Q: The target is a STAS domain-containing protein from Bacteria, and the binder is a nanobody of 113 residues. Both are numbered sequentially along the chains shown.

Target: MSFKLENHENAKVVTVTESIFFDAVQDFDSAVQQAEEAGAKTVIIDLAGVEMICSSAITTIVKHHMSLQKSGNKLVIAGCNESVMKIMQLLGLNKLMTFADDLPAALKL
Starting nanobody, the first baseline: QVQLQESGGGLVQAGGSLRLSCAASGNISSLDIMGWYRQAPGKEREFVAAIGAFDKTKYADSVKGRFTISRDNAKNTVYLQMNSLKPEDTAVYYCASDAYGYWGQGTQVTVSS

Predicted complex (target, then binder):
Amino acid sequence: MSFKLENHENAKVVTVTESIFFDAVQDFDSAVQQAEEAGAKTVIIDLAGVEMICSSAITTIVKHHMSLQKSGNKLVIAGCNESVMKIMQLLGLNKLMTFADDLPAALKL
Amino acid sequence: QVQLQESGGGLVQAGGSLRLSCAASGNISSLDIMGWYRQAPGKEREFVAAIGAFDKTKYADSVKGRFTISRDNAKNTVYLQMNSLKPEDTAVYYCASDAYGYWGQGTQVTVSS
């Protein structure tokens, strides 16, 4: 199981335990959708366990950001390593979405 | 639609080397992850190696130090250099593109003792 959902007081946390490959993108999408449908004001995607991220997983993240924003809710991306953050910056996503250094930091937002 | 074609498999003695190639026919971004999986008879498909953006690589512990993944972006081709082969490396090796969930047809690698 590559994904773990946890409830925190004001947030749902989707923890990604290994890099997202192949068919795992569909499961990733479903896990984030589940957190969103649970009515959380803040959804946190914790990428601390992720060494690599593919373009379709990034597209999935952006999709959920737009959906949450439309509902007045917030998406926070936590724990990106250096290479993942470089990709986000190359795509301009650091200006679109909220990033936190780690899960504890994301939970304070 | 991307199509993946593996080549380079075959029969080799333990301790030998093989180089697998995977040519992609469609557009694959240099940001996409490409890689290799393998499946031995009666076992589940397992991860071998991947290469992603900025040529970042990842290897299964069982192949670290023996296998090297690389790619030629101009040719949309990924290579797996397999050195110091062991009988337990015997499997069908699949090339994969993580961006679209594609798998190749597989190439048989057989390592004899």
């Amino acid at each position: 199981m590559s994904f773990k959902l946890e409830n925190h007081e004001n947030a749902k946390v989707v923890t990604v335990t290994e890099s997202i490959f192949f068919d795992a993108v569909q499961d990733f999408d479903s896990a984030v959708q589940q957190a969103e449908e649970a009515g959380a004001k803040t959804v946190i995607i914790d990428l601390a366990g992720v060494e690599m991220i593919c373009s379709s997983a990034i597209t999935t993240i952006v999709k959920h950001h737009m959906s949450l924003q439309k509902s007045g809710n917030k998406l926070v991306i936590a724990g990106c390593n250096e290479s993942v953050m470089k990709i986000m910056q190359l795509l301009g996503l650091n200006k679109l979405m909220t990033f936190a250094d780690d899960l504890p930091a994301a939970l304070k937002l | 639609q991307v199509q993946l074609q593996e080549s380079g498999g075959g029969l080799v003695q333990a301790g030998g080397s093989l180089r697998l190639s995977c040519a992609a026919s469609g557009n694959i971004s240099s940001l996409d992850i490409m890689g290799w999986y393998r499946q031995a008879p009666g076992k589940e498909r397992e991860f071998v190696a991947a290469i992603g953006a900025f040529d970042k690589t990842k290897y299964a512990d069982s192949v670290k130090g023996r296998f090297t993944i690389s790619r030629d972006n101009a040719k949309n081709t990924v290579y797996l250099q397999m050195n110091s082969l062991k009988p337990e490396d015997t499997a069908v090796y699949y090339c994969a593109s993580d961006a679209y969930g594609y798998w190749g047809q597989g190439t048989q690698v057989t390592v004899s003792s």

A: Every structure and every change in binding discussed here is computed; nothing was measured.

Q: The first mutant is L31F/S97N/D98V. L31 is in CDR1, S97 and D98 in CDR3. What happens?

A: Predicted affinity decreases, so the starting design remains the baseline. There, L31 rests against target L90, S97 grazes target F22, and D98 sits against target F22 and C54. The model can't place the mutant with confidence, so its new contacts can't be read. One plausible factor is that valine removes the negative charge of D98, but the three mutations are not separated.

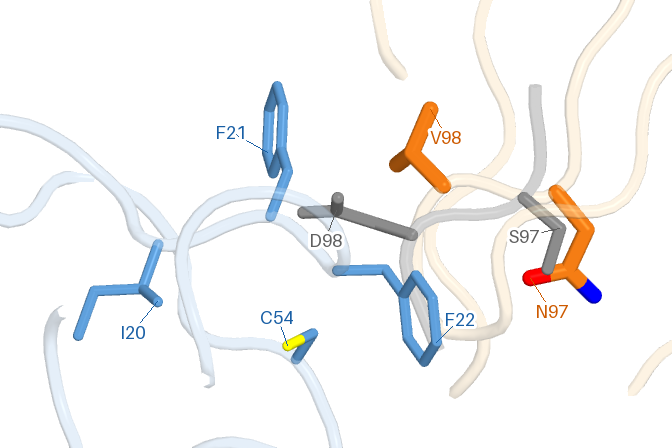
Close-up of D98V and S97N, with the old side chains in gray, the new ones in orange and target residues I20, F21, F22 and C54 in blue. Throughout, dashed lines are the polar contacts of just the one model drawn; the discussion ignores those that don't recur across predictions.

Q: Next is I33M/I51Q/A96K, touching CDR1, CDR2 and CDR3 in turn.

A: The predicted effect is positive, and this mutant becomes the baseline. M33 keeps I33's contacts with target M52, I53 and C54, and exchanges target F21 for F22. Q51, like I51, only grazes target M52. K96 still lies against target F22 and now reaches target D23 as well, where opposite charges probably help. D32 loses its hydrogen bond to target S55, a cost the other changes seem to outweigh.

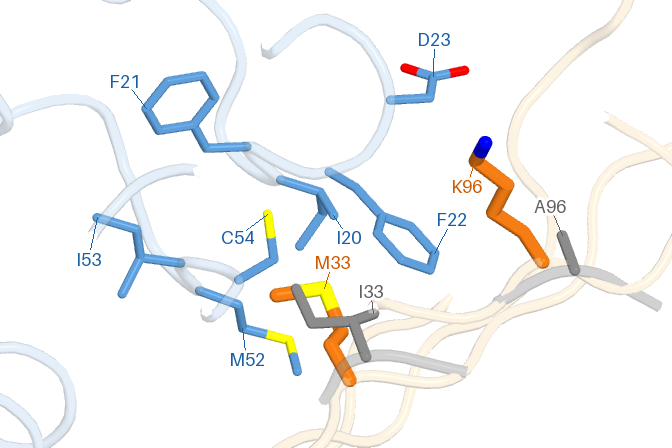
Close-up of I33M and A96K beside target residues I20, F21, F22, D23, M52, I53 and C54.

Q: F54N/K56Y/S97T changes two CDR2 residues and one in CDR3. How does it compare?

A: It is predicted to be damaging, and the baseline stands. F54 lies against target K86, I87 and L90, whereas N54 only grazes target S83. Y56 keeps K56's contacts with target E51 and M52, and T97 still just grazes target F22. The nanobody also shifts, gaining hydrogen bonds from D32 to target S55 and from D98 to target S56, yet these don't rescue it. Asparagine is probably too small and polar to replace phenylalanine on this greasy patch.

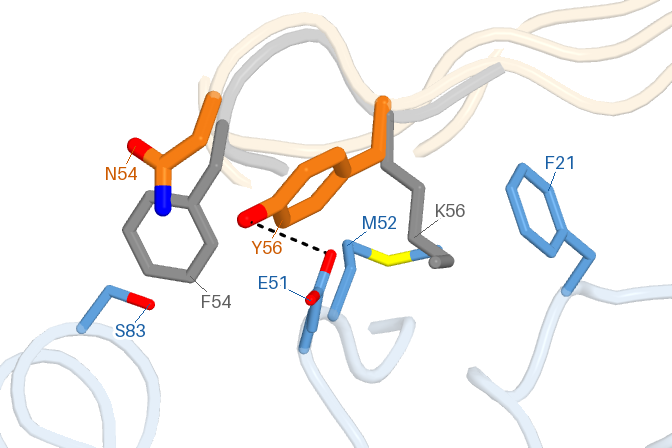
Close-up of K56Y and F54N, with the old binder laid onto the new pose and target residues F21, E51, M52 and S83 shown.

Q: And A50L/D98T, with one mutation in CDR2 and one in CDR3?

A: Predicted affinity drops sharply, so the baseline is unchanged. A50 only grazes target M52, but D98 rests against target C54 and S55 and hydrogen-bonds to S55, both to its side chain and to its backbone. No reliable placement emerges for the mutant. Like valine earlier, threonine lacks aspartate's charge, which may matter here, although the bulkier L50 could share the blame.

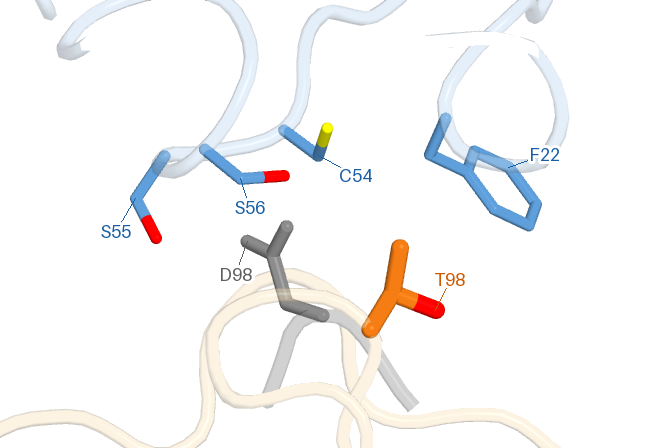
Close-up of D98T with target residues F22, C54, S55 and S56.

Q: The fifth mutant is M33W/G52A/F54L: one residue in CDR1, two in CDR2.

A: This is predicted to be strongly damaging, and the baseline stays. M33 nestles among target F22, M52, I53 and C54, G52 grazes target M52, and F54 covers target K86, I87 and L90. With all three changed, the model loses confidence in the pose. Tryptophan may simply be too bulky for the space M33 fills, but the result can't be assigned to one mutation.

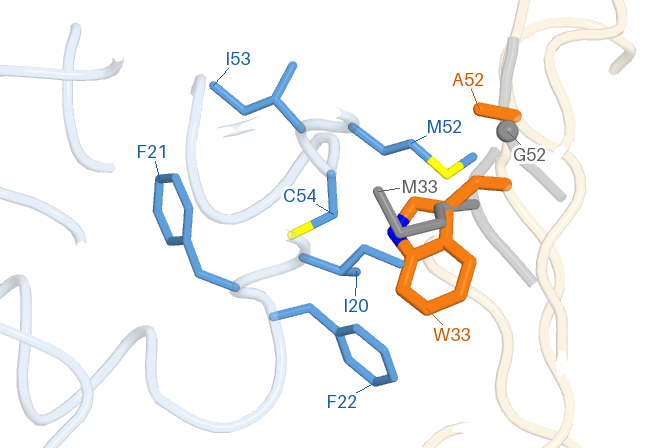
Close-up of M33W and G52A with target residues I20, F21, F22, M52, I53 and C54.

Q: A99S/Y100P alters two neighbours in CDR3, neither of which has a steady contact with the target.

A: Predicted affinity increases, giving a new baseline. P100 now rests against target S56, while S99 still has no steady contact. D32 and D98 gain hydrogen bonds to target S55 and S56 respectively, though K56 loses its contact with target E51. The extra polar contacts probably contribute, but which of the two mutations brings them is unresolved.

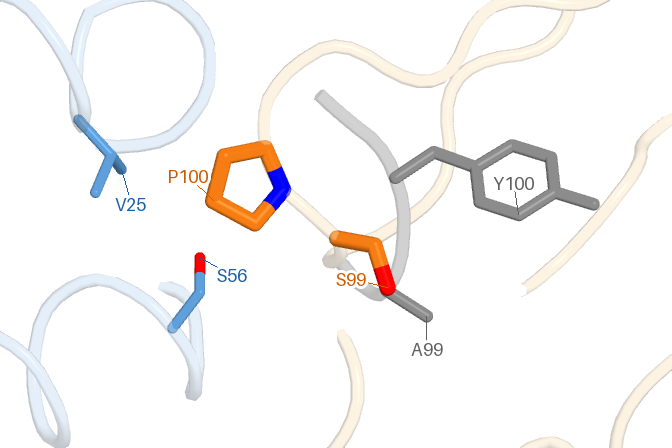
Close-up of Y100P and A99S, with the old binder laid onto the new pose and target residues V25 and S56 shown.

Q: What about G35S/K58Q? G35 is in CDR1 and K58 in CDR2.

A: The predicted effect is strongly negative, so the baseline holds. K58 forms a salt bridge with target E51 and lies against target I20; Q58 instead hydrogen-bonds to target S19 and touches target F21. G35 grazes target F22, while S35 has no steady contact. D32 also loses its bond to target S55. Glutamine is uncharged, so losing the attraction to E51 is a likely part of the damage.

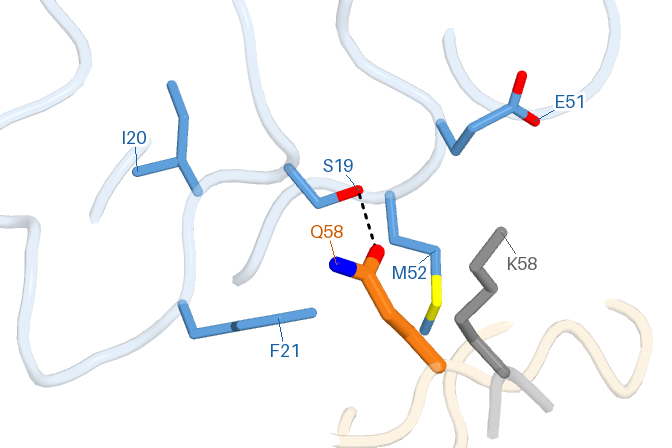
Close-up of K58Q with target residues S19, I20, F21, E51 and M52.

Q: D32Q/S97K comes next, in CDR1 and CDR3.

A: It is predicted to be damaging, and the baseline remains. D32 hydrogen-bonds to target S55; Q32 merely grazes it. K97 grazes target F22 just as S97 does, and the hydrogen bond from D98's backbone to target S56 disappears. The lost polar contacts may explain the drop, though the two mutations can't be told apart.

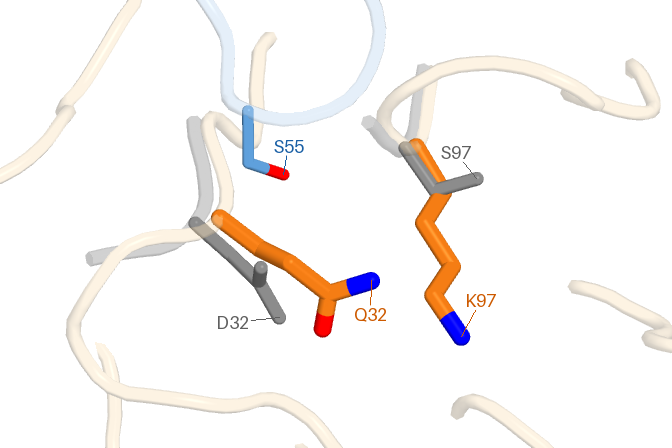
Close-up of D32Q and S97K with target residue S55.

Q: S30R/G35S/P100F puts two mutations in CDR1 and one in CDR3, and brings G35S back in new company.

A: The predicted effect is positive, and this is the new baseline. R30 gains a contact with target L90, S35 grazes target F21, and F100 rests against target S55 where P100 met S56. The pose shifts: M33, F47 and A50 all now touch target F21, while D32 gives up its hydrogen bond to target S55. The broader contact with F21 is a plausible benefit. G35S is evidently tolerated in this setting.

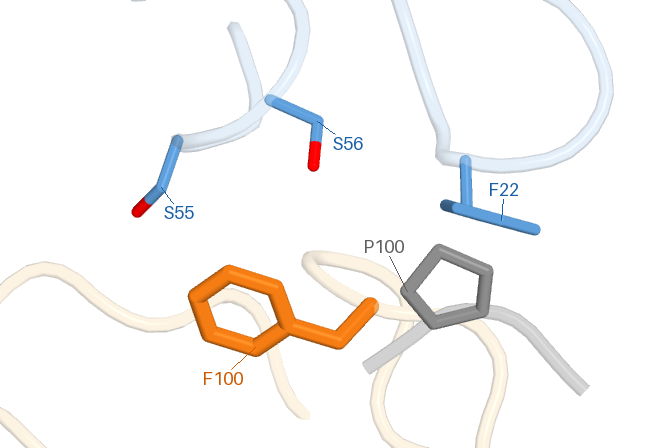
Close-up of P100F, with the old binder laid onto the new pose and target residues F22, S55 and S56 shown.

Q: K96A/S99A/F100N changes three CDR3 residues at once.

A: Predicted affinity falls steeply, and the baseline stays. K96 has a salt bridge with target D23, S99 hydrogen-bonds to target S55 and S56, and F100 rests against S55. None of the three replacements keeps a steady contact. Alanine has neither lysine's charge nor serine's hydroxyl, which probably accounts for much of the loss, though not for how it divides among the three.

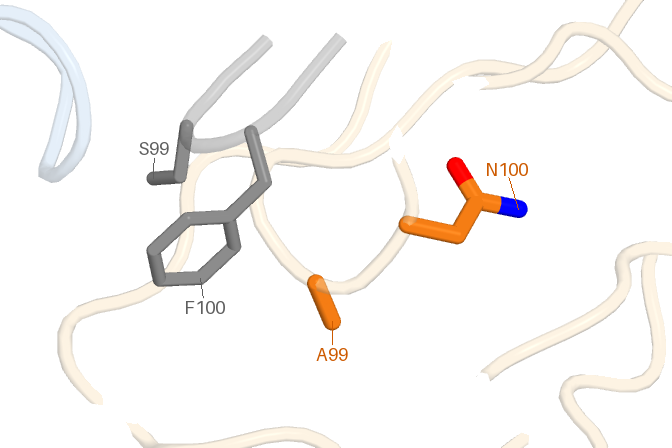
Close-up of S99A and F100N, with the old binder laid onto the new pose and no target residue close enough to be drawn.

Q: Does M33F/K58R, in CDR1 and CDR2, fare differently from the earlier mutations at those positions?

A: No, it is predicted to be highly damaging, and the baseline is kept. M33 contacts target F21, M52, I53 and C54, while K58 now only grazes F21 and M52. The mutant has no trustworthy pose. Arginine keeps lysine's charge, so charge loss is not the answer; a rigid aromatic ring at 33 may fit poorly, as with tryptophan.

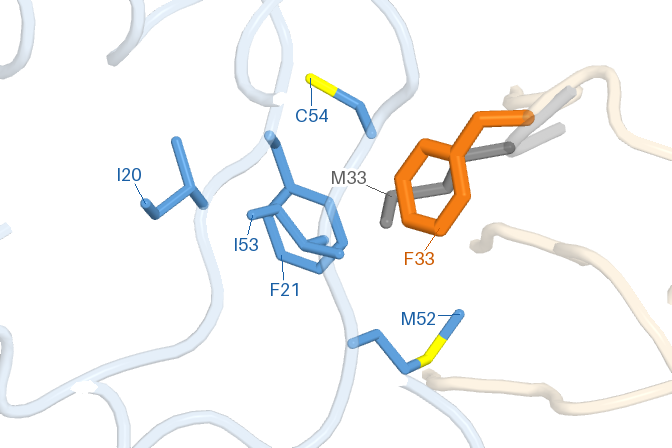
Close-up of M33F with target residues I20, F21, M52, I53 and C54.

Q: S35T/S99K pairs a CDR1 mutation with one in CDR3.

A: Predicted affinity decreases greatly, leaving the baseline in place. T35 grazes target F21 as S35 does, but K99 loses every hydrogen bond that S99 makes to target S55 and S56. Y37 gains a hydrogen bond to target D23, which evidently doesn't compensate. Lysine is probably too long for the place a small serine occupies.

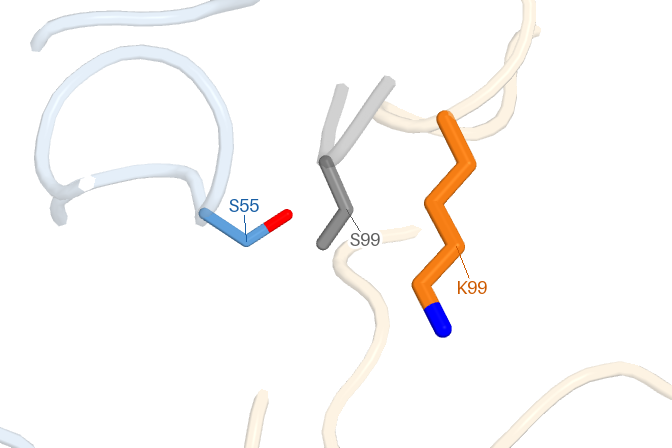
Close-up of S99K, with the old binder laid onto the new pose and target residue S55 shown.

Q: Then D32Y/Q51F/S99T, one mutation in each CDR. Threonine at least keeps a hydroxyl.

A: Even so, the predicted effect is strongly negative, and the baseline stands. D32 and Q51 only graze target S55 and M52, whereas S99 holds its hydrogen bonds to S55 and S56. The mutant's pose is too uncertain to interpret. Added bulk is a possible cause, since all three new side chains are larger.

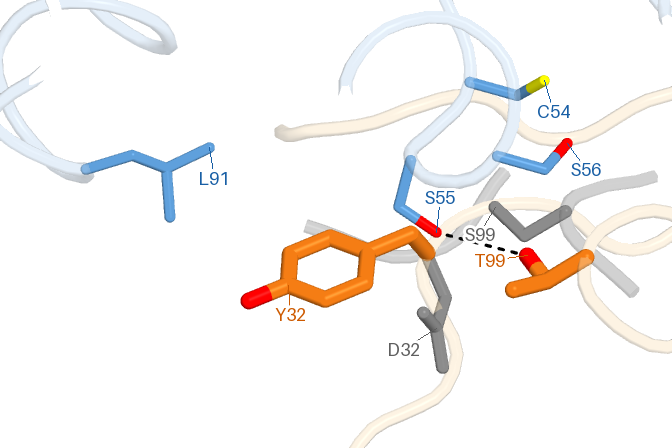
Close-up of S99T and D32Y with target residues C54, S55, S56 and L91.

Q: G52M/S97Y places larger side chains in CDR2 and CDR3.

A: It is predicted to be severely damaging, so the baseline doesn't change. Oddly, M52 gains contacts with target M52, I53, S83 and I87, and K58 regains its salt bridge with target E51. Against that, Y97 loses S97's light touch on target F22, and R30 leaves target L90. The contacts don't explain so large a drop.

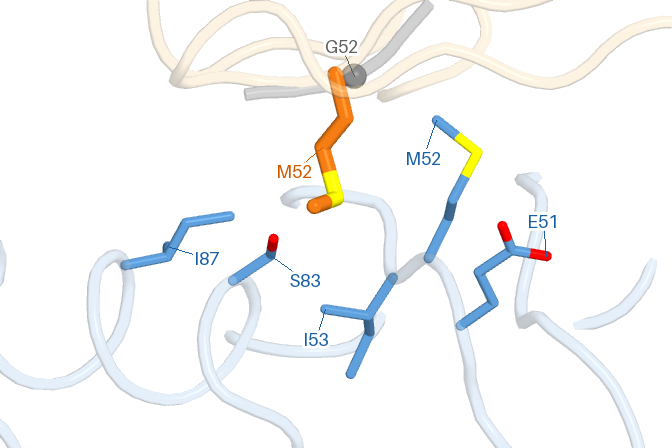
Close-up of G52M with target residues E51, M52, I53, S83 and I87.

Q: F54R/K96R introduces arginine in both CDR2 and CDR3.

A: Predicted affinity again drops sharply, and the baseline is retained. F54 covers target K86 and I87, and K96 pairs with target D23. The model finds no dependable pose for the mutant. R54 would bring a positive charge towards the positive K86, a likely problem; whether R96 is harmful by itself stays open.

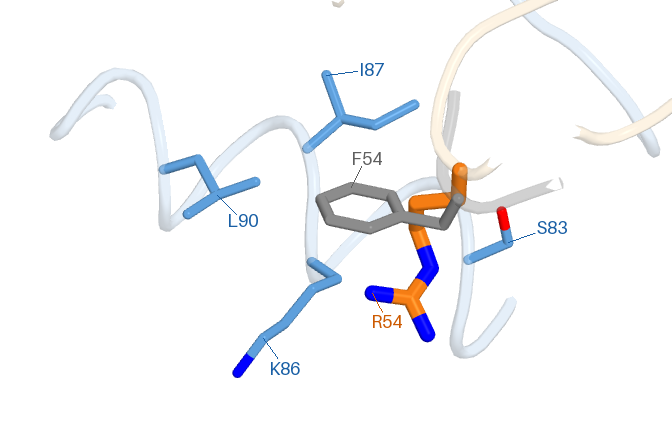
Close-up of F54R with target residues S83, K86, I87 and L90.

Q: Last is L31F/G52K/F100Y, with one mutation per CDR.

A: The predicted effect is strongly negative, so the baseline survives. L31 touches target I87, L90 and L91, but F31 meets only target S83. K52 moves onto target F21, and Y100 swaps target S55 for I87 and L90. The whole pose shifts, and A53 loses I87. Phenylalanine's shape may suit L31's greasy site poorly, but the mutations aren't isolated.

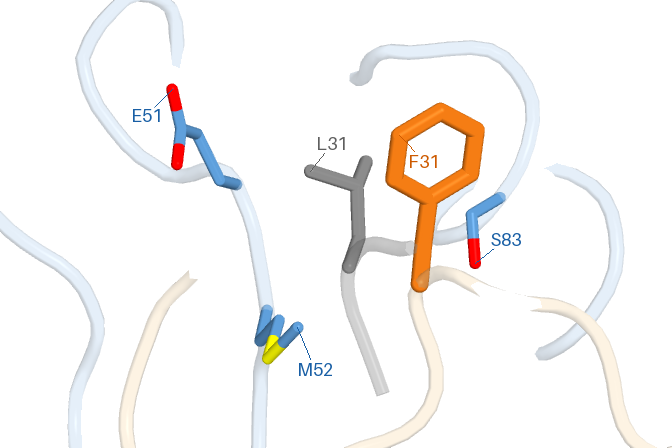
Close-up of L31F, with the old binder laid onto the new pose and target residues E51, M52 and S83 shown.

Q: Which design finishes as the best?

A: The S30R/G35S/P100F mutant, built on the two earlier gains. Its predicted affinity is far above the starting design's, though its modelled interface is only moderately confident.

Final nanobody: QVQLQESGGGLVQAGGSLRLSCAASGNISRLDMMSWYRQAPGKEREFVAAQGAFDKTKYADSVKGRFTISRDNAKNTVYLQMNSLKPEDTAVYYCKSDSFGYWGQGTQVTVSS

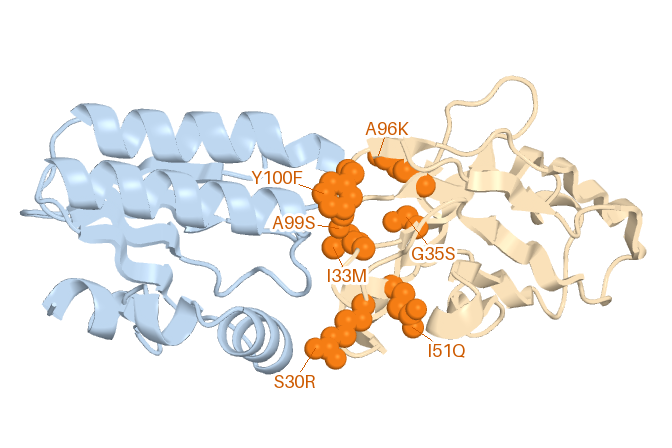
The whole final complex, with the target in pale blue, the binder in pale orange and the side chains that differ from the start as orange spheres.

Q: What does this target want from a binder?

A: The predictions favor a greasy core with polar contacts around it. L31 and F54 cover the target's I87 region, and every replacement tried at either sits in a losing mutant. M33 fills the space by target F21, M52, I53 and C54, where a flexible, unbranched side chain looks better than an aromatic ring.

In CDR3, K96 suits target D23, D98 should keep its acid, and S99 should stay a small hydroxyl residue facing target S55 and S56. Position 100 favors phenylalanine in the final setting, although proline also served in an earlier baseline.

Avoid side chains at G52, bulk at A50, and changes to K58, where both glutamine and arginine appear in losing mutants. Most of these mutations were tried together, so each lesson is a lean rather than a rule.